Shaping a nanobody against a Psychrobacter cupin domain

This site on a cupin domain-containing protein from Psychrobacter poses a problem of mixed chemistry. Its strands and loops set nonpolar side chains beside charged ones, so a binder must cover greasy surface without burying a charge that has no partner.

Target sequence: MSSDETQHVVIDTYKDANWQQQGNRNICPLFSDGVEHVSLQRIDAGELLFTETIHGGAEILVVAGELIEGKQVYQQDSWIRLPIDINVQIKAGVEGATIYLKTGHLNHVIGLDIQEA

Starting nanobody: QVQLQESGGGLVQPGGSLRLSCAASGTSISGNAMGWYRQAPGKERELVASILSENITLYAESVEGRFTISRDNVKNTLYLQMNSLKPEDTAMYYCRDFPSNSWGQGTQVTVSS

All structures and outcomes here come from computer prediction, and none is measured. Numbering runs sequentially along each chain and follows no antibody scheme. Mutations are always in the binder, and each variant is built on and compared with the reference, the best design so far.

At the start, CDR2 rests on target L30, L61 and Y100. CDR1 and CDR3 meet target W79, CDR3 also reaches target R81, and framework L47 lies against target D77.

1. Problem: What does L52I do in CDR2, where the leucine packs against target L61 and Y100? Solution: It is predicted to be severely damaging, and no reliable binding arrangement emerges. Isoleucine is equally nonpolar but branches next to the backbone, so the fit probably depends on shape as well as greasiness.

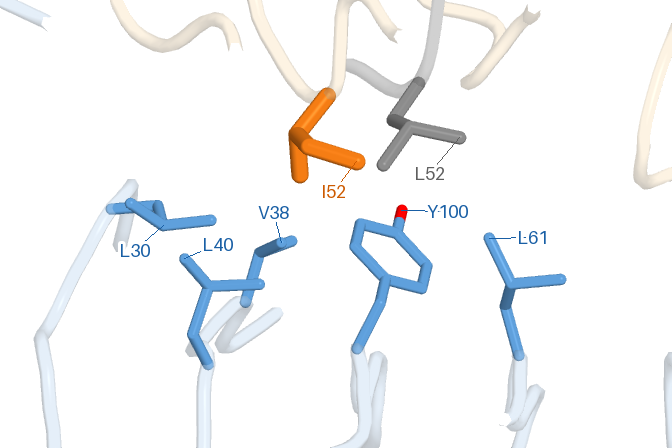
L52I near target L30, L61 and Y100, with the old side chain gray, the new one orange and target residues blue. Only one of the repeated predictions is pictured each time, with dashes for its possible hydrogen bonds; some don't hold up in repeat predictions, and the text doesn't count them.

2. Problem: E54, in CDR2, has no lasting contact with the target. How does E54H fare? Solution: It is expected to be a stronger binder and becomes the reference. Histidine lies against target F31 and E36 and hydrogen-bonds to E36. The nanobody shifts, letting its S53 hydrogen-bond to target Y100 and K102 and its I56 reach target V38. A ring that can donate a hydrogen bond likely suits this aromatic, acidic corner better than a negative charge.

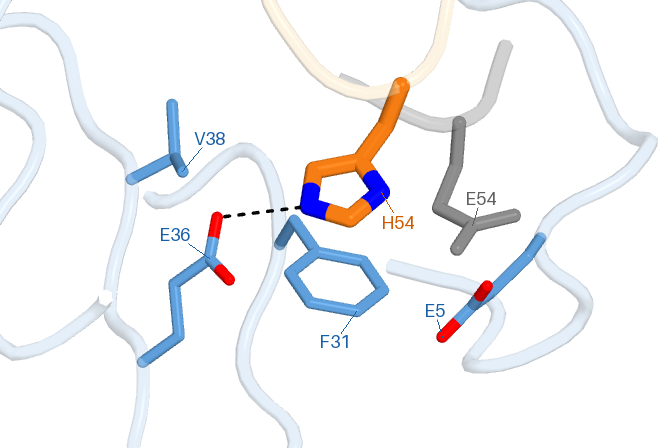
E54H near target F31, E36 and V38.

3. Problem: What follows from S50A+S53G, given that S50 grazes target L61 and S53 hydrogen-bonds to target Y100 and K102? Solution: The pair is predicted to be tolerated, with no real change, and the reference stays. In a shifted pose, A50 makes no consistent contact and G53 keeps the backbone hydrogen bond to target Y100. Neither serine hydroxyl appears essential.

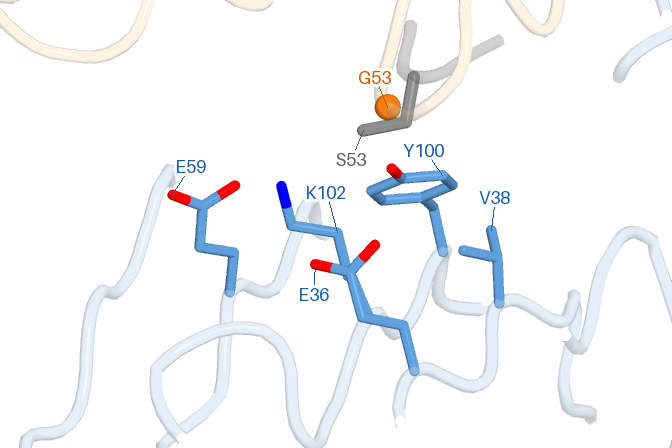
S53G near target E36, Y100 and K102.

4. Problem: How does S53V affect the serine's link to target Y100 and K102? Solution: It is predicted to destabilize the complex. Valine touches target V38 and K102, but the hydrogen bonds go, the pose moves and binder I56 leaves target V38. Since glycine is accepted here, branched bulk that disrupts the backbone bond is a likelier cause than the missing hydroxyl.

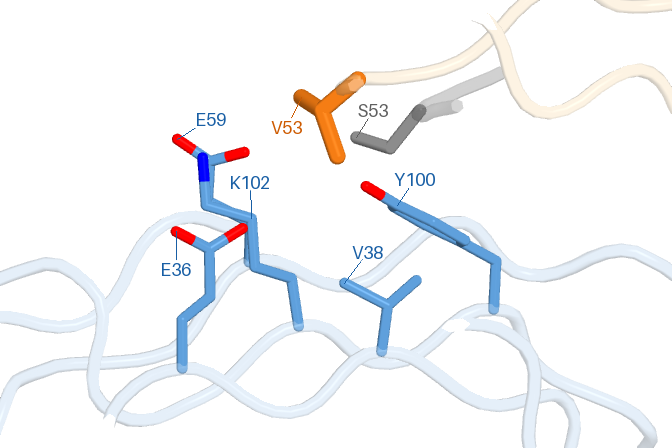
S53V near target V38, Y100 and K102.

5. Problem: L52 now leans on target Y100. What happens with L52R? Solution: A much weaker binder is expected, with no dependable pose. Arginine presumably brings a charge into a nonpolar patch that cannot compensate for it.

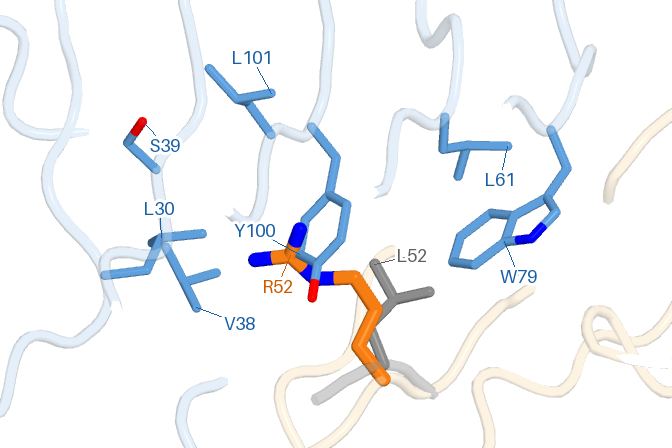
L52R laid onto the reference pose, near target V38, L61 and Y100.

6. Problem: What comes of S53V+I56V+Y59I? S53 bonds to target Y100 and K102, I56 covers target L30 and V38, and Y59 brushes target V10 and I11. Solution: The combination is predicted to be damaging. The pose shifts, and I59 gains a backbone hydrogen bond with target V10 and contact with target D12. However, V53 lacks the serine's bonds and V56 holds only target L30. S53V is unfavorable alone and may account for the result.

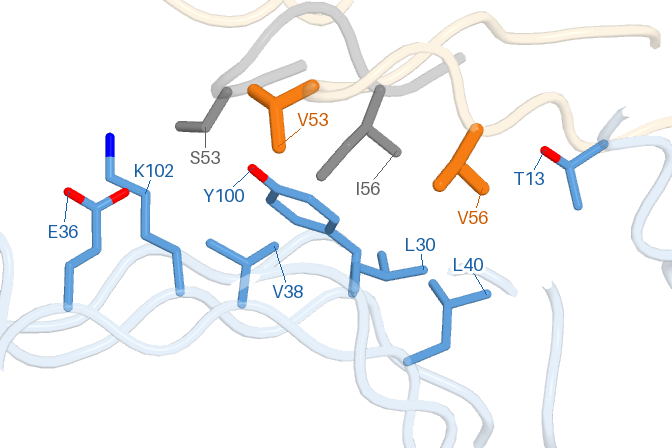
S53V+I56V near target L30, V38, Y100 and K102.

7. Problem: A33 in CDR1 sits against target W79, and S53 bonds to target Y100 and K102. What does A33R+S53T bring? Solution: The pair is predicted to destabilize the complex greatly, leaving no credible pose. Arginine may crowd the tryptophan, and threonine branches as valine does, but their effects cannot be separated.

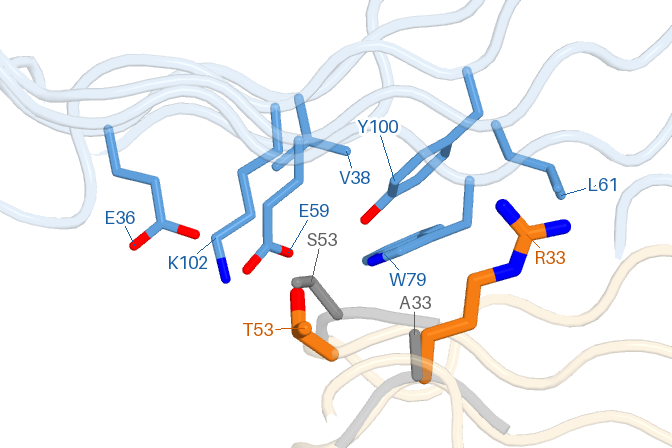
A33R+S53T laid onto the reference pose, near target W79, Y100 and K102.

8. Problem: Neither S30 nor N32 in CDR1 steadily touches the target. What is the effect of S30E+N32L? Solution: It is predicted to be advantageous, and both mutations enter the reference. The new side chains also stay clear of the target, but the pose adjusts and framework Y37 hydrogen-bonds to the backbone of target D77. Direct contacts do not explain the gain, which might reflect a change in loop shape.

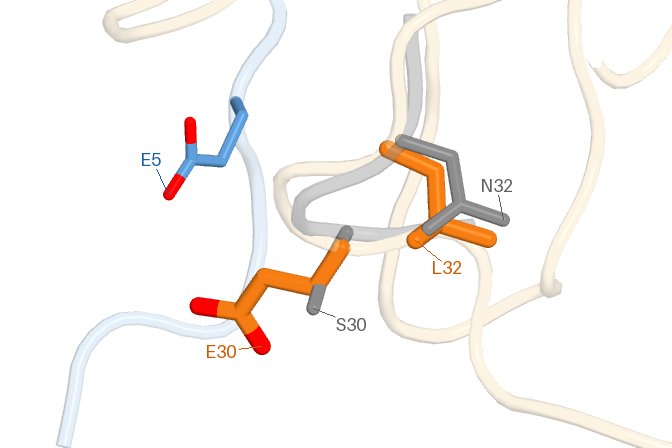
S30E+N32L with target E5.

9. Problem: How does S50L+H54Y compare, when S50 skims target L61 and H54 engages target F31 and E36? Solution: This variant is expected to bind more weakly. L50 packs against target L61, and Y54 keeps the histidine's partners while adding target V38. Yet the pose moves, and framework Y37 and L47 lose their hydrogen bonds to target D77. Extra bulk at either position may pull the framework away.

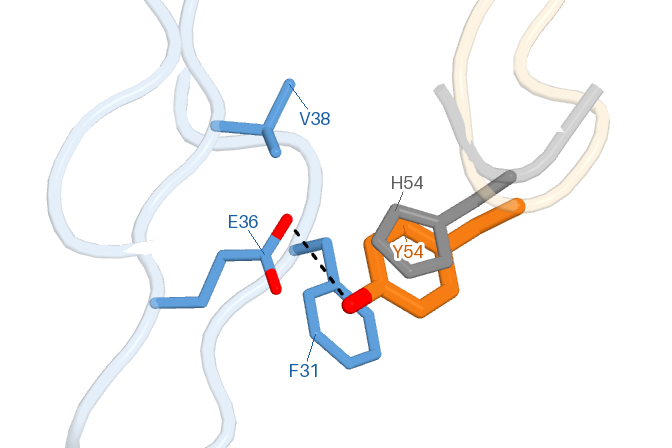
H54Y near target F31, E36 and V38.

10. Problem: L58 in CDR2 contacts target L40, while F98 in CDR3 covers target L61 and W79. What about L58W+F98W? Solution: The prediction is that it is highly damaging. W58 adds target V63 and Y100, and W98 keeps the same partners. Binder Y37 rearranges its contact with target D77, while binder L47 loses its hold on target L61 and D77. The larger rings may fit poorly, though the contacts hardly explain so large a drop.

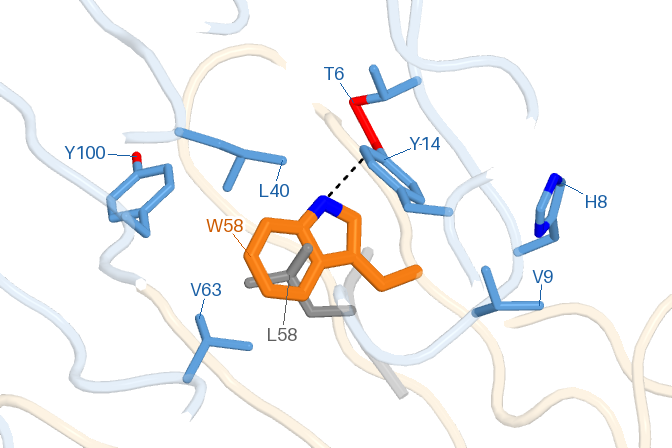
L58W near target L40, V63 and Y100.

11. Problem: What results from L52Y+S53T+F98V? L52 rests on target Y100, S53 bonds to target Y100 and K102, and F98 meets target L61 and W79. Solution: Far weaker binding is expected, and no trustworthy pose forms. A buried tyrosine hydroxyl, branching at 53 or reduced coverage at 98 could each contribute.

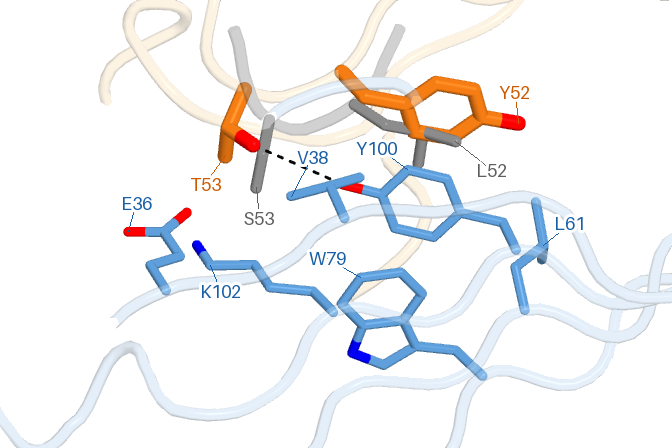
L52Y+S53T near target L61, Y100 and K102.

12. Problem: T28 would replace a serine with no steady contact, while L52 touches target Y100 and S53 bonds to target Y100 and K102. How does S28T+L52F+S53D fare? Solution: It is predicted to stabilize the complex, and all three mutations carry forward. T28 stays off the target, F52 spans target L61 and Y100, and D53 forms a salt bridge with target K102 despite the like charge of target E36 nearby. Binder Y37 now packs against target D77, and binder R96 bonds to that residue's backbone in place of Y37 and L47. Fuller packing and charge pairing are both plausible causes, but neither is isolated.

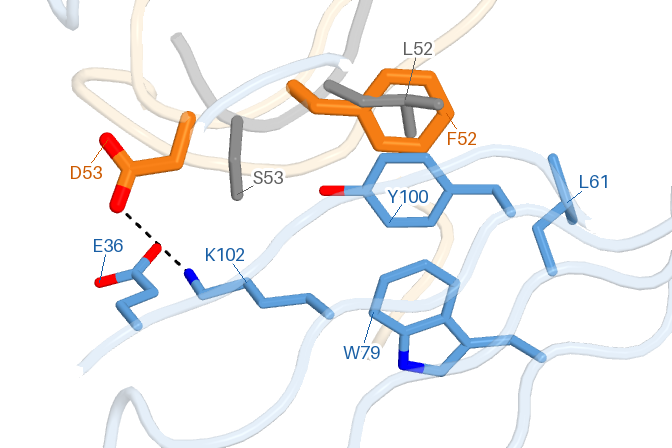
L52F+S53D near target E36, L61, Y100 and K102.

13. Problem: With F52 lying across target L61 and Y100, what does F52R do? Solution: It is predicted to be very damaging, and the model finds no convincing pose. As with L52R, a charge seems incompatible with this nonpolar patch.

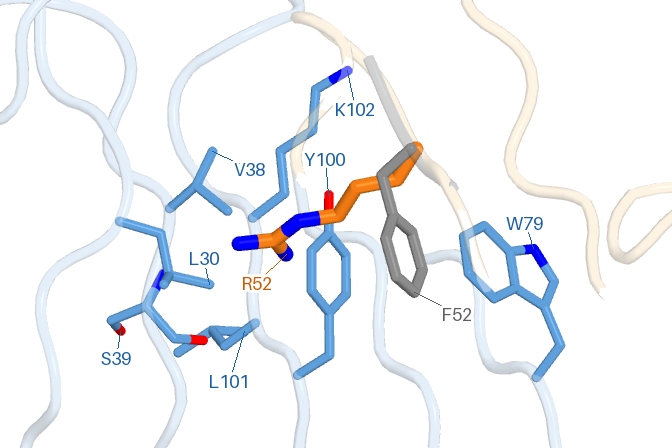
F52R laid onto the reference pose, near target V38, W79 and Y100.

14. Problem: I56 contacts target L30 and V38, and L58 contacts target I11 and L40. What changes with I56V+L58F? Solution: A weaker binder is expected. V56 gives up target V38, while F58 keeps target L40 and trades I11 for T13, V63 and Y100. The shorter side chain may leave a gap, or the ring may be too bulky.

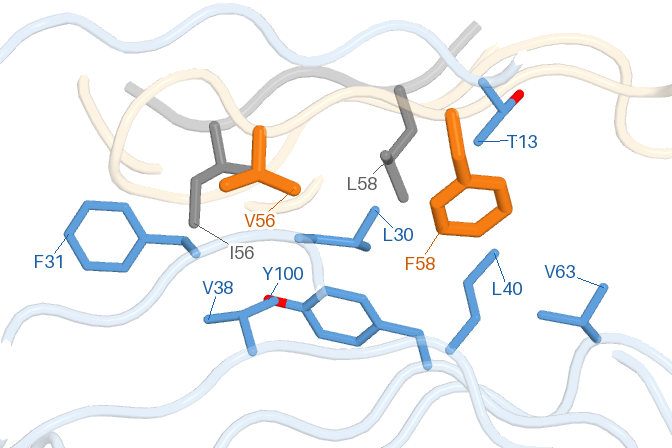
I56V+L58F near target L30, V38, L40 and V63.

15. Problem: D53 pairs with target K102 near E36, and I56 covers target L30 and V38. What is the outcome of D53K+I56M? Solution: It is predicted to destabilize the complex sharply, with no reliable pose. Lysine probably turns attraction to target K102 into repulsion, although the flexible methionine may share the blame.

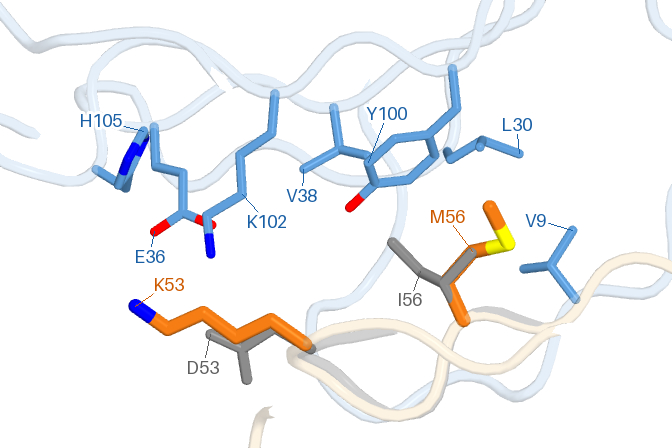
D53K+I56M laid onto the reference pose, near target L30, E36, V38 and K102.

16. Problem: How does H54I+F98Y+P99V behave? H54 engages target F31 and E36, F98 covers target L61 and W79, and P99 packs against target W79. Solution: This is expected to be a far weaker binder. I54 touches target Q7 and F31 but cannot hydrogen-bond to E36. Y98 keeps its partners, and V99 only skims target W79 and R81. The lost bond and looser CDR3 packing may both matter.

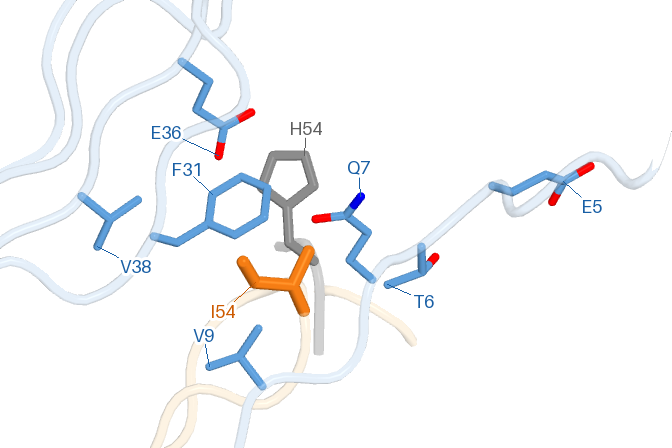
H54I near target Q7, F31 and E36.

17. Problem: Y59 just reaches target I11, and F98 sits on target L61 and W79. What does Y59F+F98L give? Solution: The pair is predicted to be tolerated, about level with the reference, which is kept. The pose shifts, F59 remains peripheral and L98 retains both partners. Position 98 apparently can work without an aromatic ring.

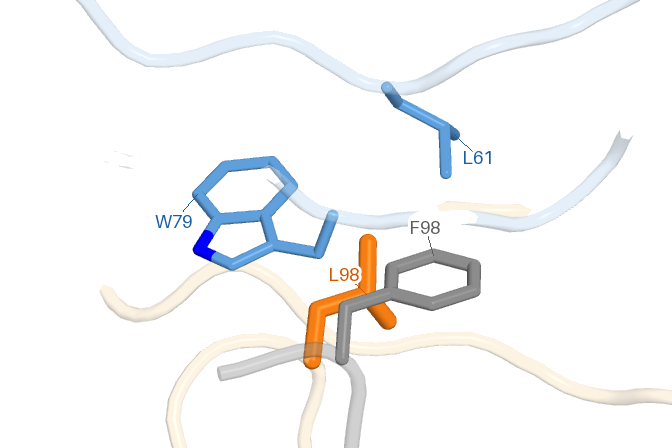
F98L near target L61 and W79.

18. Problem: What does A33F do where the alanine meets target W79? Solution: It is predicted to be damaging. Phenylalanine touches the same tryptophan and gains no other partner, suggesting that a methyl group already fills the space adequately.

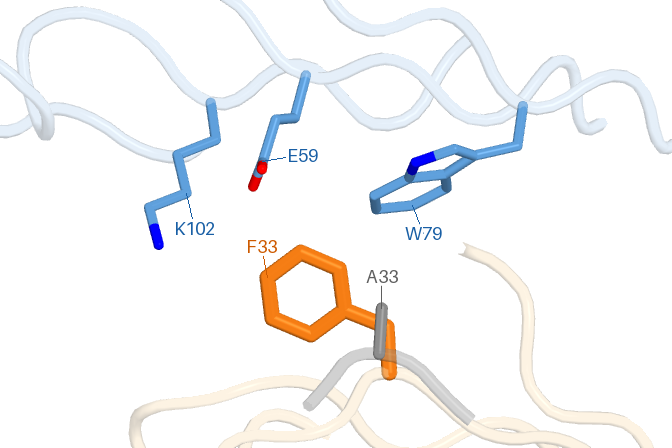
A33F near target E59, W79 and K102.

19. Problem: F52 contacts target L61 and Y100, and F98 contacts target L61 and W79. How does F52I+F98L fare? Solution: Much weaker binding is expected. The pose shifts and I52 loses target L61, while L98 keeps its partners. F52I is the likelier cause, since F98L is tolerated in variant 17 and isoleucine at 52 is also unfavorable in variant 1.

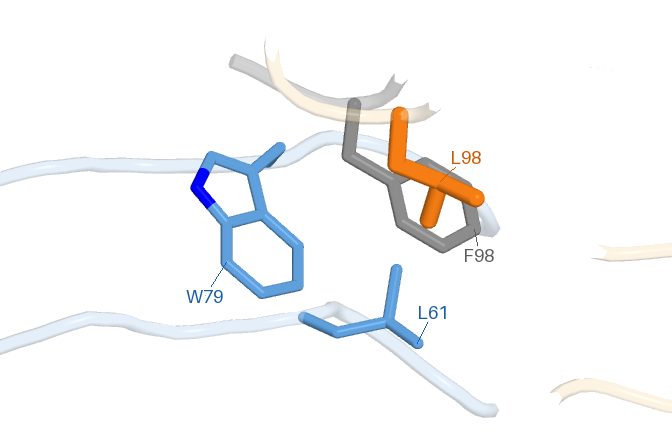
F98L in this variant, near target L61 and W79.

The best design is variant 12, carrying S28T+S30E+N32L+L52F+S53D+E54H. It is expected to be a much stronger binder than the starting nanobody, and its interface is modelled with confidence.

Final sequence: QVQLQESGGGLVQPGGSLRLSCAASGTTIEGLAMGWYRQAPGKERELVASIFDHNITLYAESVEGRFTISRDNVKNTLYLQMNSLKPEDTAMYYCRDFPSNSWGQGTQVTVSS

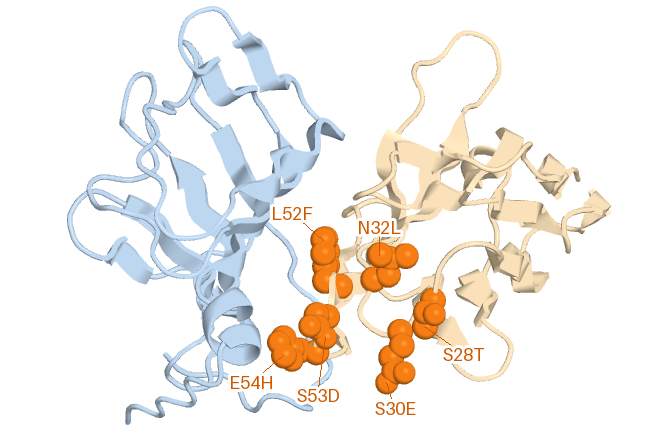
The whole final complex, with the target pale blue, the binder pale orange and side chains that differ from the start shown as orange spheres.

The predictions favor a nonpolar core with polar partners at its edge, carried largely by CDR2. Target L61 and Y100 suit phenylalanine or leucine at binder position 52. Target K102 pairs with aspartate at 53, where serine or glycine also serves, and target F31 and E36 favor histidine at 54. Binder I56 and L58 supply aliphatic cover for target L30, V38, I11 and L40. Target W79 suits a small residue at 33, phenylalanine or leucine at 98 and proline at 99, while binder Y37 and R96 hydrogen-bond to target D77.

The predictions most clearly disfavor isoleucine or arginine at 52, valine at 53 and phenylalanine at 33. Threonine or lysine at 53, valine at 56 and aromatic rings at 58 also look risky, though they appear only in combinations. On this surface, matching shape and charge seems to count for more than adding contacts.